# Testing substitutions in a minibinder for an Actinomyces type VII secretion target

The target, a type VII secretion target protein from Actinomyces (possibly a single domain of it): MSDLSLDPDILNSLAARVDMTADDLDSVTFTSPADLGPSTGAVSGALQKLGSRVTSAASSARSTATSMRSAARQFTDTDEAVAQGAHSIEVGGAGRI

The starting design, an 83-residue minibinder: MSKKEKYKAELRNKGEDLDEEFDEIRKLLEDIVDLKDSIKDEEHREKFTEVIDEAKDQYEEEKRKYKKIYDLIEEAINILENS

Predicted starting complex, target first:
Amino acid sequence: MSDLSLDPDILNSLAARVDMTADDLDSVTFTSPADLGPSTGAVSGALQKLGSRVTSAASSARSTATSMRSAARQFTDTDEAVAQGAHSIEVGGAGRI
Amino acid sequence: MSKKEKYKAELRNKGEDLDEEFDEIRKLLEDIVDLKDSIKDEEHREKFTEVIDEAKDQYEEEKRKYKKIYDLIEEAINILENS
């Protein structure tokens, strides 16, 4: 009855999509200006800090993807690993063409 | 606490942490924009405006990517909830 929502493959797919989006997030650079007079250093420093925070956010997103994979693995190891010890032996049950 | 509830709580905490990270990014950008008031030279203000416009565009792109990540976390939580 309630077996449809916990497909480890869906969780692993979501984790992969998070990782891909985190890679996209991490690819951004904020260009520092060459000369703004006395404010050049402050602006450049702030832009560098902004870039560093985006990198931290990407890293946090990747940690979340790792947690998603851990969840998928826990349910695979507990329930389906036992049932699939010999690799999907029970093919052809209710899932016929 | 069940395994499902432990993982849901962990994912919610990570989503909140990510949301806070992006709020700090927004605040930093606002602080940078506010530096315009301290730039008195007209040519420097024009260059600053170009830099800020580019940074705002890049921030909006990053915000879109962040929202995509947040939505994926919510989907994962929903899967755990419904199982």

The binder lays two helices along a mostly helical site. Helix 1 runs from target Phe75 past Met68, Arg53 and Leu50 to Val43. Helix 2 returns along the target's Phe30–Leu36 loop, then passes Leu25, Thr21 and Leu6.

Binding has not been measured, and every structure and effect here comes from a prediction model. Each candidate is built on, and compared with, the working design, meaning the best so far.

## K6L, L11F and Q58E

For K6L, L11F and Q58E together, the model expects binding to rise. Binder Phe11 keeps the leucine's contact with target Met68 and adds Ser67, which binder Lys14 stops touching. On helix 2, Glu58 lies against target Val28 and Phe30 as glutamine did, while position 6 makes no lasting contact either way.

The broader aromatic side chain is a plausible contributor, but the effects cannot be separated. All three substitutions enter the working design.

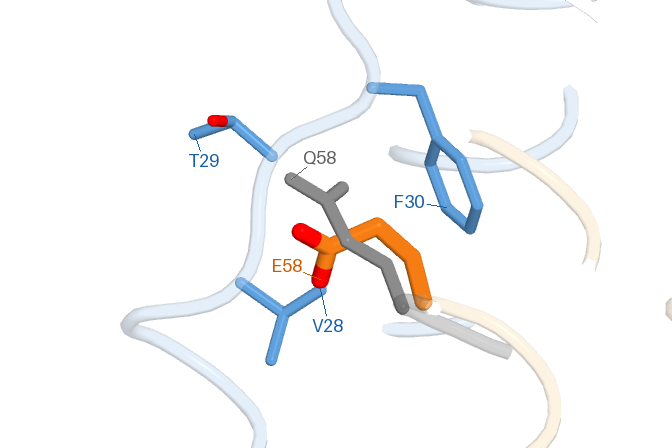
Q58E beside target Val28, Thr29 and Phe30, with the old side chain gray, the new one orange and target residues blue. Here and below, any dashes link polar atoms that lie close in one sampled model; the discussion ignores those that don't recur across predictions.

## I32K

I32K is worth a look because it is predicted to impair binding severely. In helix 1, Ile32 sits against target Ala46, Leu47 and Leu50. Lysine hydrogen-bonds to the Ala46 backbone but loses Leu50. One hydrogen bond probably cannot repay the cost of putting a charge in this nonpolar patch, and Ile32 stays.

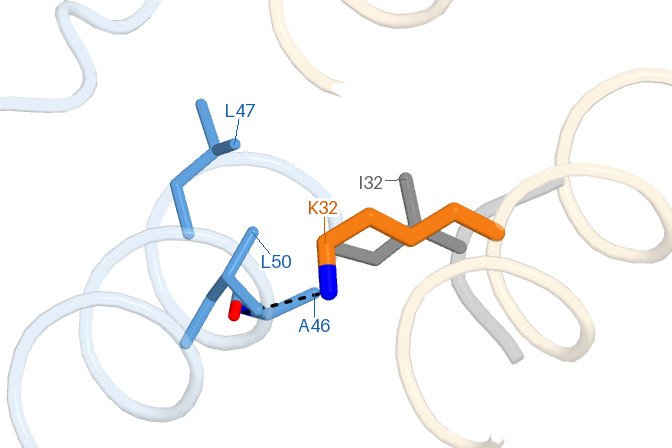
I32K with target Ala46, Leu47 and Leu50.

## E75D, A76L and S83V

With E75D, A76L and S83V, the candidate is likely a far poorer binder than the working design. Near the binder's C-terminus, Glu75, Ala76 and Ser83 originally touch target Leu14, Met68 and Leu6, respectively. The model cannot place the altered binder reliably, so there are no new contacts to interpret. Crowding by leucine in alanine's space is only a guess. None is kept.

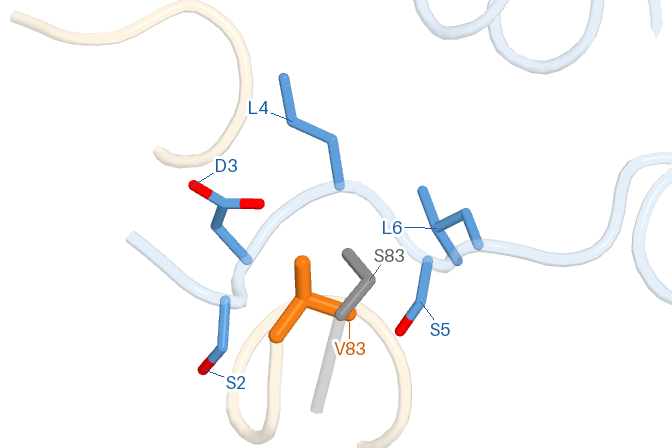
S83V near target residues Ser2 through Leu6.

## E21N, I32M and Y59M

E21N, I32M and Y59M together weaken predicted affinity. Binder Asn21 replaces a salt bridge to target Arg53 with a neutral hydrogen bond. Binder Met32 retains target Leu47 but loses Ala46 and Leu50.

On helix 2, Met59 settles against target Phe30 and Val54, where tyrosine only grazed Phe30. The losses apparently outweigh this gain, though no single substitution can be blamed. The working design stands.

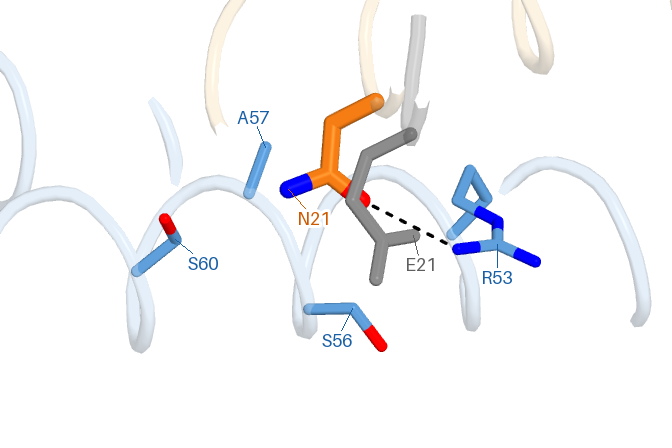
E21N with target Arg53, Ser56, Ala57 and Ser60.

## D17E

For D17E, the model expects binding to hold. Asp17, in helix 1, hardly reaches target Ser60, whereas the longer glutamate hydrogen-bonds to it. Meanwhile binder Lys14 loses packing against target Ser63. A new polar bond may add little when water already satisfies both partners. Asp17 remains.

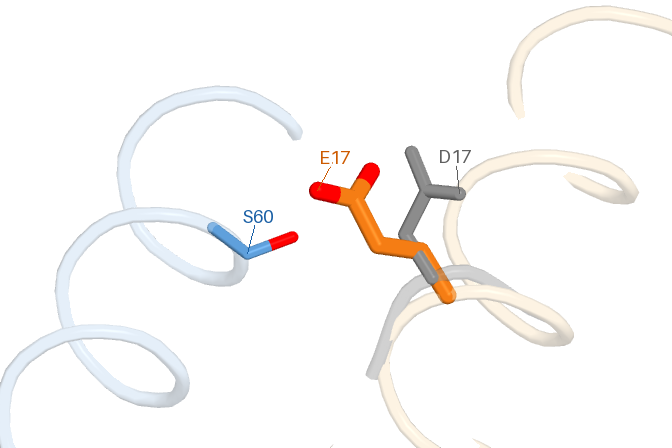
D17E next to target Ser60.

## E62T

E62T merits attention because it improves predicted binding. In helix 2, Glu62 lies among target Leu25, Val28 and Val54, an awkward setting for a carboxylate. Threonine keeps Leu25 and Val54 and carries no charge.

Elsewhere, binder Glu21 trades its salt bridge with target Arg53 for a hydrogen bond to Ser60. The benefit probably comes from taking a charge off a hydrophobic surface, since packing does not increase. E62T is carried forward.

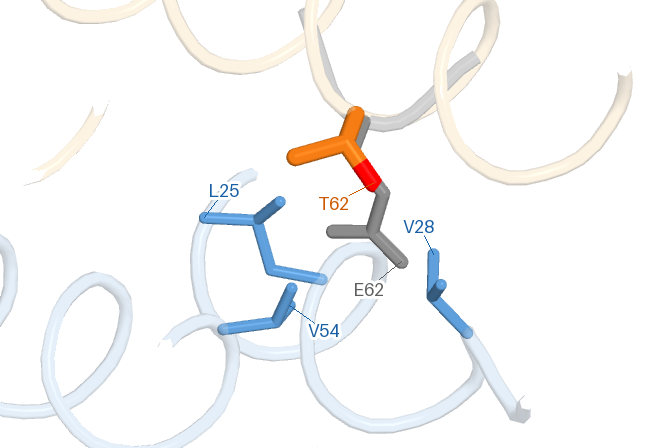
E62T among target Leu25, Val28 and Val54.

## I32M

I32M on its own likely makes a much poorer binder than the working design. Methionine touches target Ala46 and Leu47 but, like lysine, misses Leu50. Binder Glu21 regains its salt bridge to target Arg53 without rescuing the candidate.

Methionine is nonpolar, so charge cannot be the whole story at position 32. The compact, branched isoleucine seems to fit better than either long, flexible chain, and it stays.

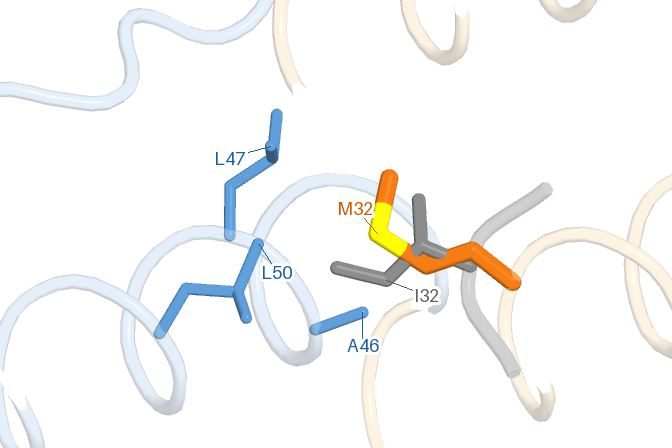
I32M with target Ala46, Leu47 and Leu50.

## K4R

K4R leaves predicted affinity essentially as it is. Near the start of helix 1, arginine rests on target Phe75 just as lysine does. Both offer a long, positively charged side chain, which may explain the tie. Lys4 is retained.

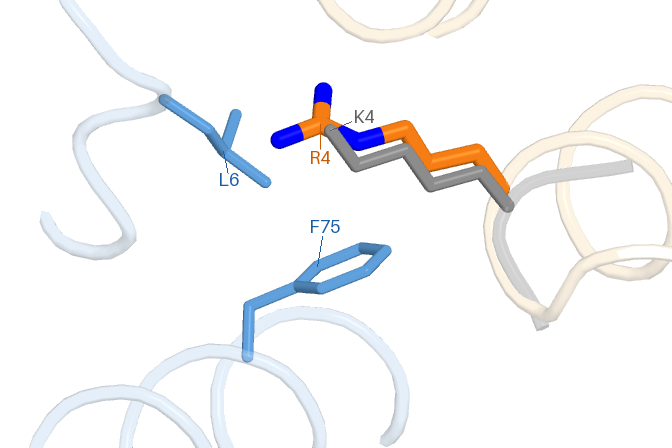
K4R near target Leu6 and Phe75.

## F11P, F48L and L80F

For F11P, F48L and L80F, the model expects binding to fall sharply. Binder Pro11 gives up target Ser67 and Met68. On helix 2, Leu48 preserves the contacts with target Leu36 and Val43, while Phe80 meets target Leu11 and Ala71 in place of Leu6 and Phe75.

Proline lacks the backbone NH that a helix needs, making it a natural suspect, although this candidate does not isolate it. All three are dropped.

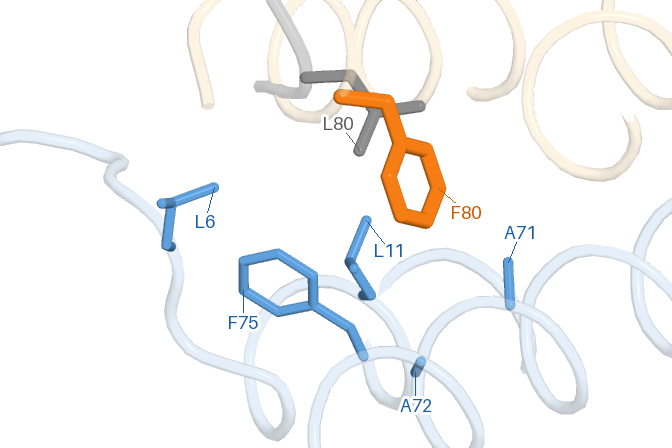
L80F with target Leu6, Leu11, Ala71, Ala72 and Phe75.

## H44D

H44D is instructive because it hardly moves predicted binding. His44, early in helix 2, touches target Leu36 and hydrogen-bonds to its backbone. Aspartate keeps the touch but loses the bond, and binder Ser38 loses its bond to target Ser39. These bonds appear to contribute little. His44 stays.

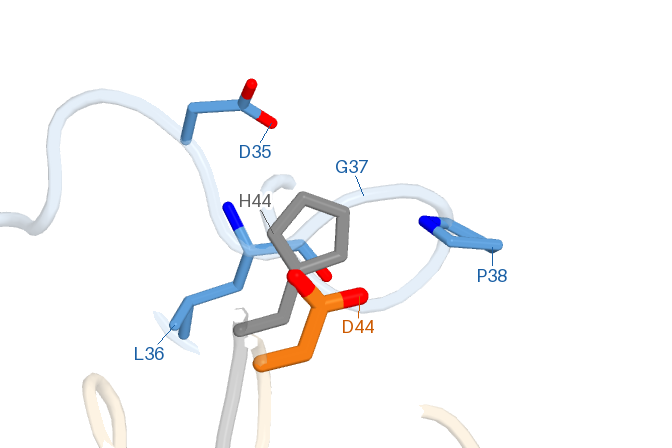
H44D beside the target loop from Asp35 to Pro38.

## K65Y

K65Y likely gives a better binder than the working design. In helix 2, Lys65 lies across target Thr21, Asp24 and Leu25. Tyrosine keeps these partners and extends to Val28, while binder Thr62 loses target Leu25.

The ring plausibly covers this largely nonpolar surface better than a flexible, charged chain, and its hydroxyl can tolerate the polar edge. K65Y joins the working design.

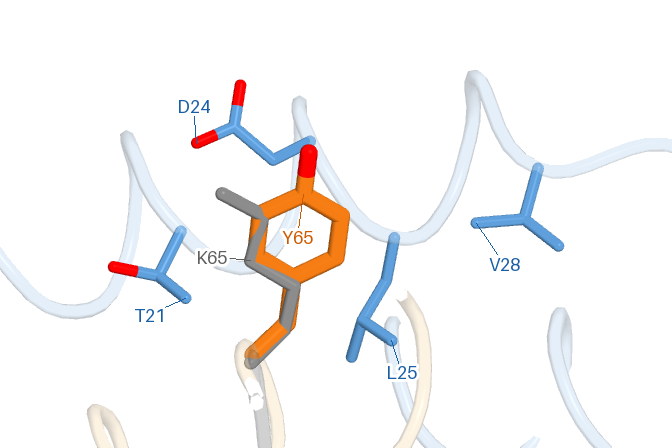
K65Y against target Thr21, Asp24, Leu25 and Val28.

## A9I, S38K and I79V

A9I, S38K and I79V together leave modelled affinity about the same. In helix 1, position 9 has no stable target contact, and position 38 only brushes target Ser39, with either side chain. Late in helix 2, Val79 touches target Leu11 where isoleucine touched Ile10. Trading one nonpolar contact for another is consistent with the tie. None is adopted.

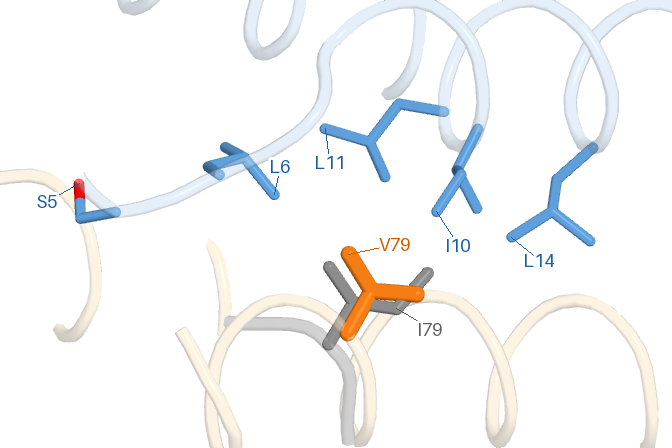
I79V with target Leu6, Ile10, Leu11 and Leu14.

## K14R

For K14R, the model expects binding to hold steady. Lys14, in helix 1, hydrogen-bonds to target Ser63 and leans on Thr64. Arginine's guanidinium group bonds to Ser63, Thr64 and Ser67.

However, binder Ile32 loses target Leu50, and binder Leu80 loses target Leu6. Gains and losses may cancel, or the added bonds may simply be worth little. Lys14 remains.

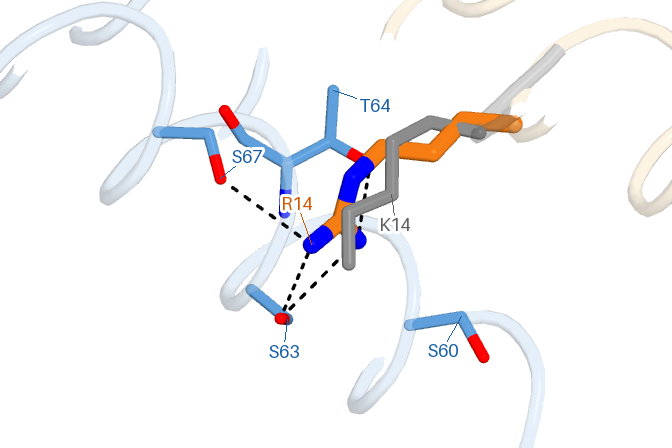
K14R with target Ser60, Ser63, Thr64 and Ser67.

## K3I

K3I is worth noting because predicted binding barely shifts. At the binder's N-terminal end, lysine and isoleucine both lie against target Gln74 and Phe75. The contact probably needs only some hydrocarbon, which lysine's stem already supplies. The working design keeps Lys3.

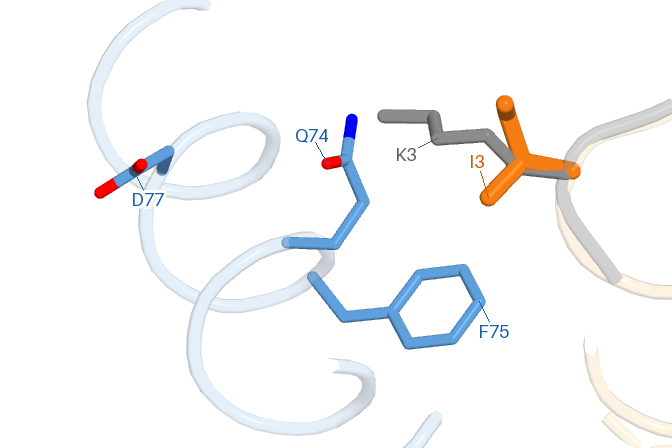
K3I near target Gln74, Phe75 and Asp77.

## K4R with Tyr65 in place

K4R, now in the binder carrying Tyr65, is likely on par with the working design. Arginine keeps lysine's contact with target Phe75 and this time forms a salt bridge with target Asp3. An ion pair so near the ends of both chains may be too mobile to help. Lys4 again stays.

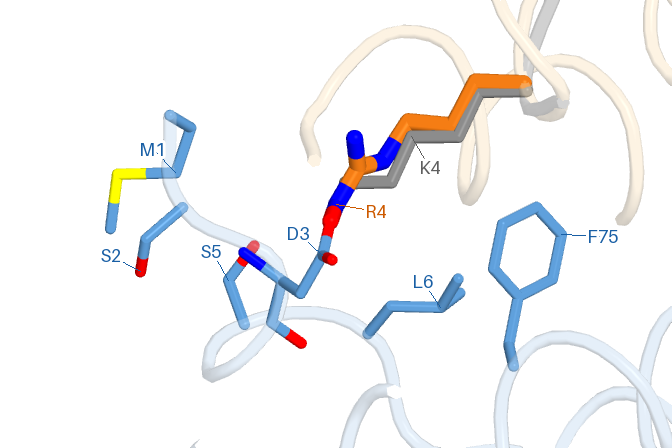
K4R with target residues including Asp3, Leu6 and Phe75.

## L29F

L29F leaves expected affinity much as it was. Leu29, in helix 1, only skims target Leu50, and the larger phenylalanine makes proper contact. Binder Glu75 also gains a salt bridge to target Arg17, while binder Lys3 loses target Gln74. The contacts do not explain why these gains bring no benefit. Leu29 is retained.

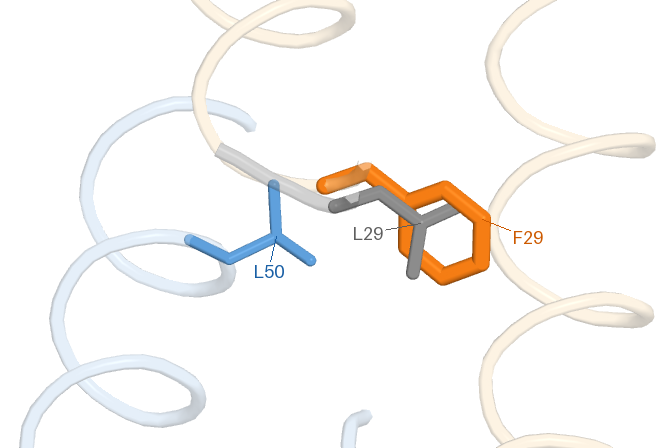
L29F beside target Leu50.

## Y7D, L28I and E58I

For Y7D, L28I and E58I, the model expects binding to drop steeply. In helix 1, Tyr7 spans target Ser70, Ala71 and Gln74, but aspartate reaches only Ala71. Nearby, binder Lys3 and Lys4 both lose target Phe75.

Binder Ile28 keeps target Lys49, Leu50 and Arg53, and binder Ile58 adds target Val28 to Phe30. The pattern suggests that losing the ring loosens the start of helix 1, though the other substitutions may contribute. None is carried forward.

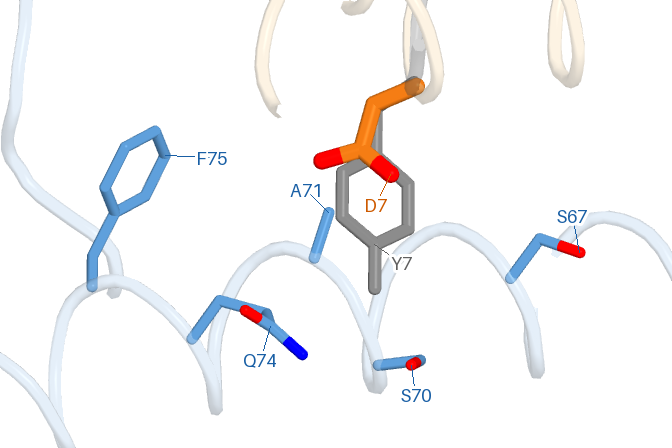
Y7D with target Ser67, Ser70, Ala71, Gln74 and Phe75.

## I25F

I25F deserves a look because predicted binding stays roughly level. Ile25, midway along helix 1, contacts target Leu50, Arg53 and Val54, and phenylalanine adds Phe30. Binder Lys14 and Glu21 lose their hydrogen bonds to target Ser63 and Ser60, and binder Leu28 loses target Arg53. The ring seems to fit at some cost to its neighbours, and Ile25 stays.

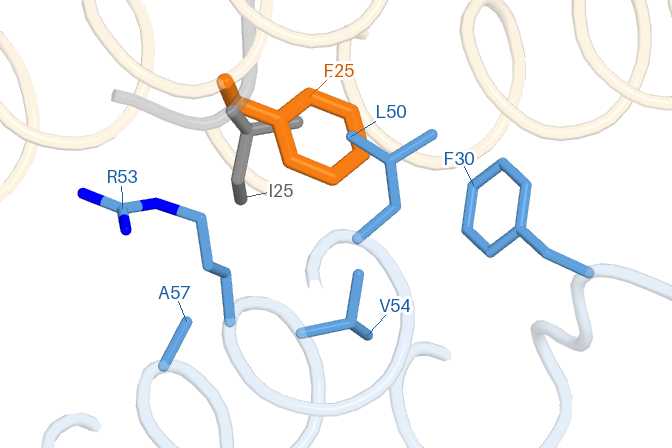
I25F with target Phe30, Leu50, Arg53, Val54 and Ala57.

## The resulting design

The best design carries K6L, L11F, Q58E, E62T and K65Y: MSKKELYKAEFRNKGEDLDEEFDEIRKLLEDIVDLKDSIKDEEHREKFTEVIDEAKDEYEETKRYYKKIYDLIEEAINILENS

It is predicted to bind far better than the starting design, and the model is confident in its interface.

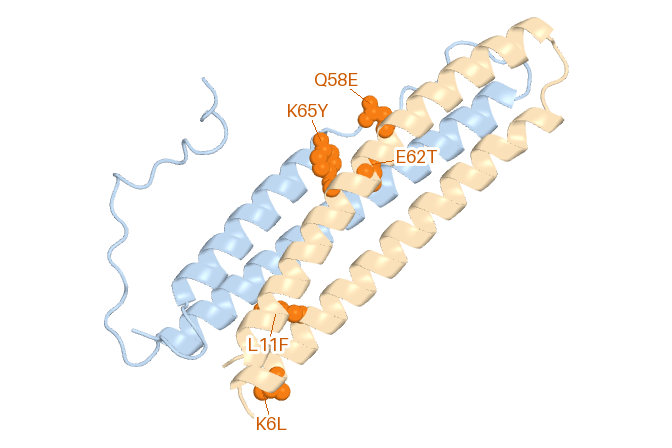
The whole final complex, with the target pale blue, the binder pale orange and the side chains that differ from the start as orange spheres.

## What this target wants from a binder

The predictions favor well-fitted, uncharged side chains against the target's nonpolar patches. On helix 1, the clearest preference is for binder Ile32 against target Ala46, Leu47 and Leu50. Position 25 accepts isoleucine or phenylalanine. Binder Tyr7 over target Ala71 and Phe11 on target Met68 also appear useful, although both were changed only in combination.

On helix 2, the predictions favor a small neutral residue such as Thr62 near target Val54, and an aromatic one such as Tyr65 across target Thr21, Leu25 and Val28. Binder Phe48 on target Leu36 and Val43, and Leu80 on target Leu6 and Phe75, extend the interface, but neither was tested alone.

Binder positions 3, 4, 14, 17, 29 and 44 tolerate the substitutions tried, and added hydrogen bonds or salt bridges bring no clear predicted gain. The predictions argue against lysine or methionine at binder position 32 and, less certainly, against proline at 11, aspartate at 7 and the combined changes at 75, 76 and 83.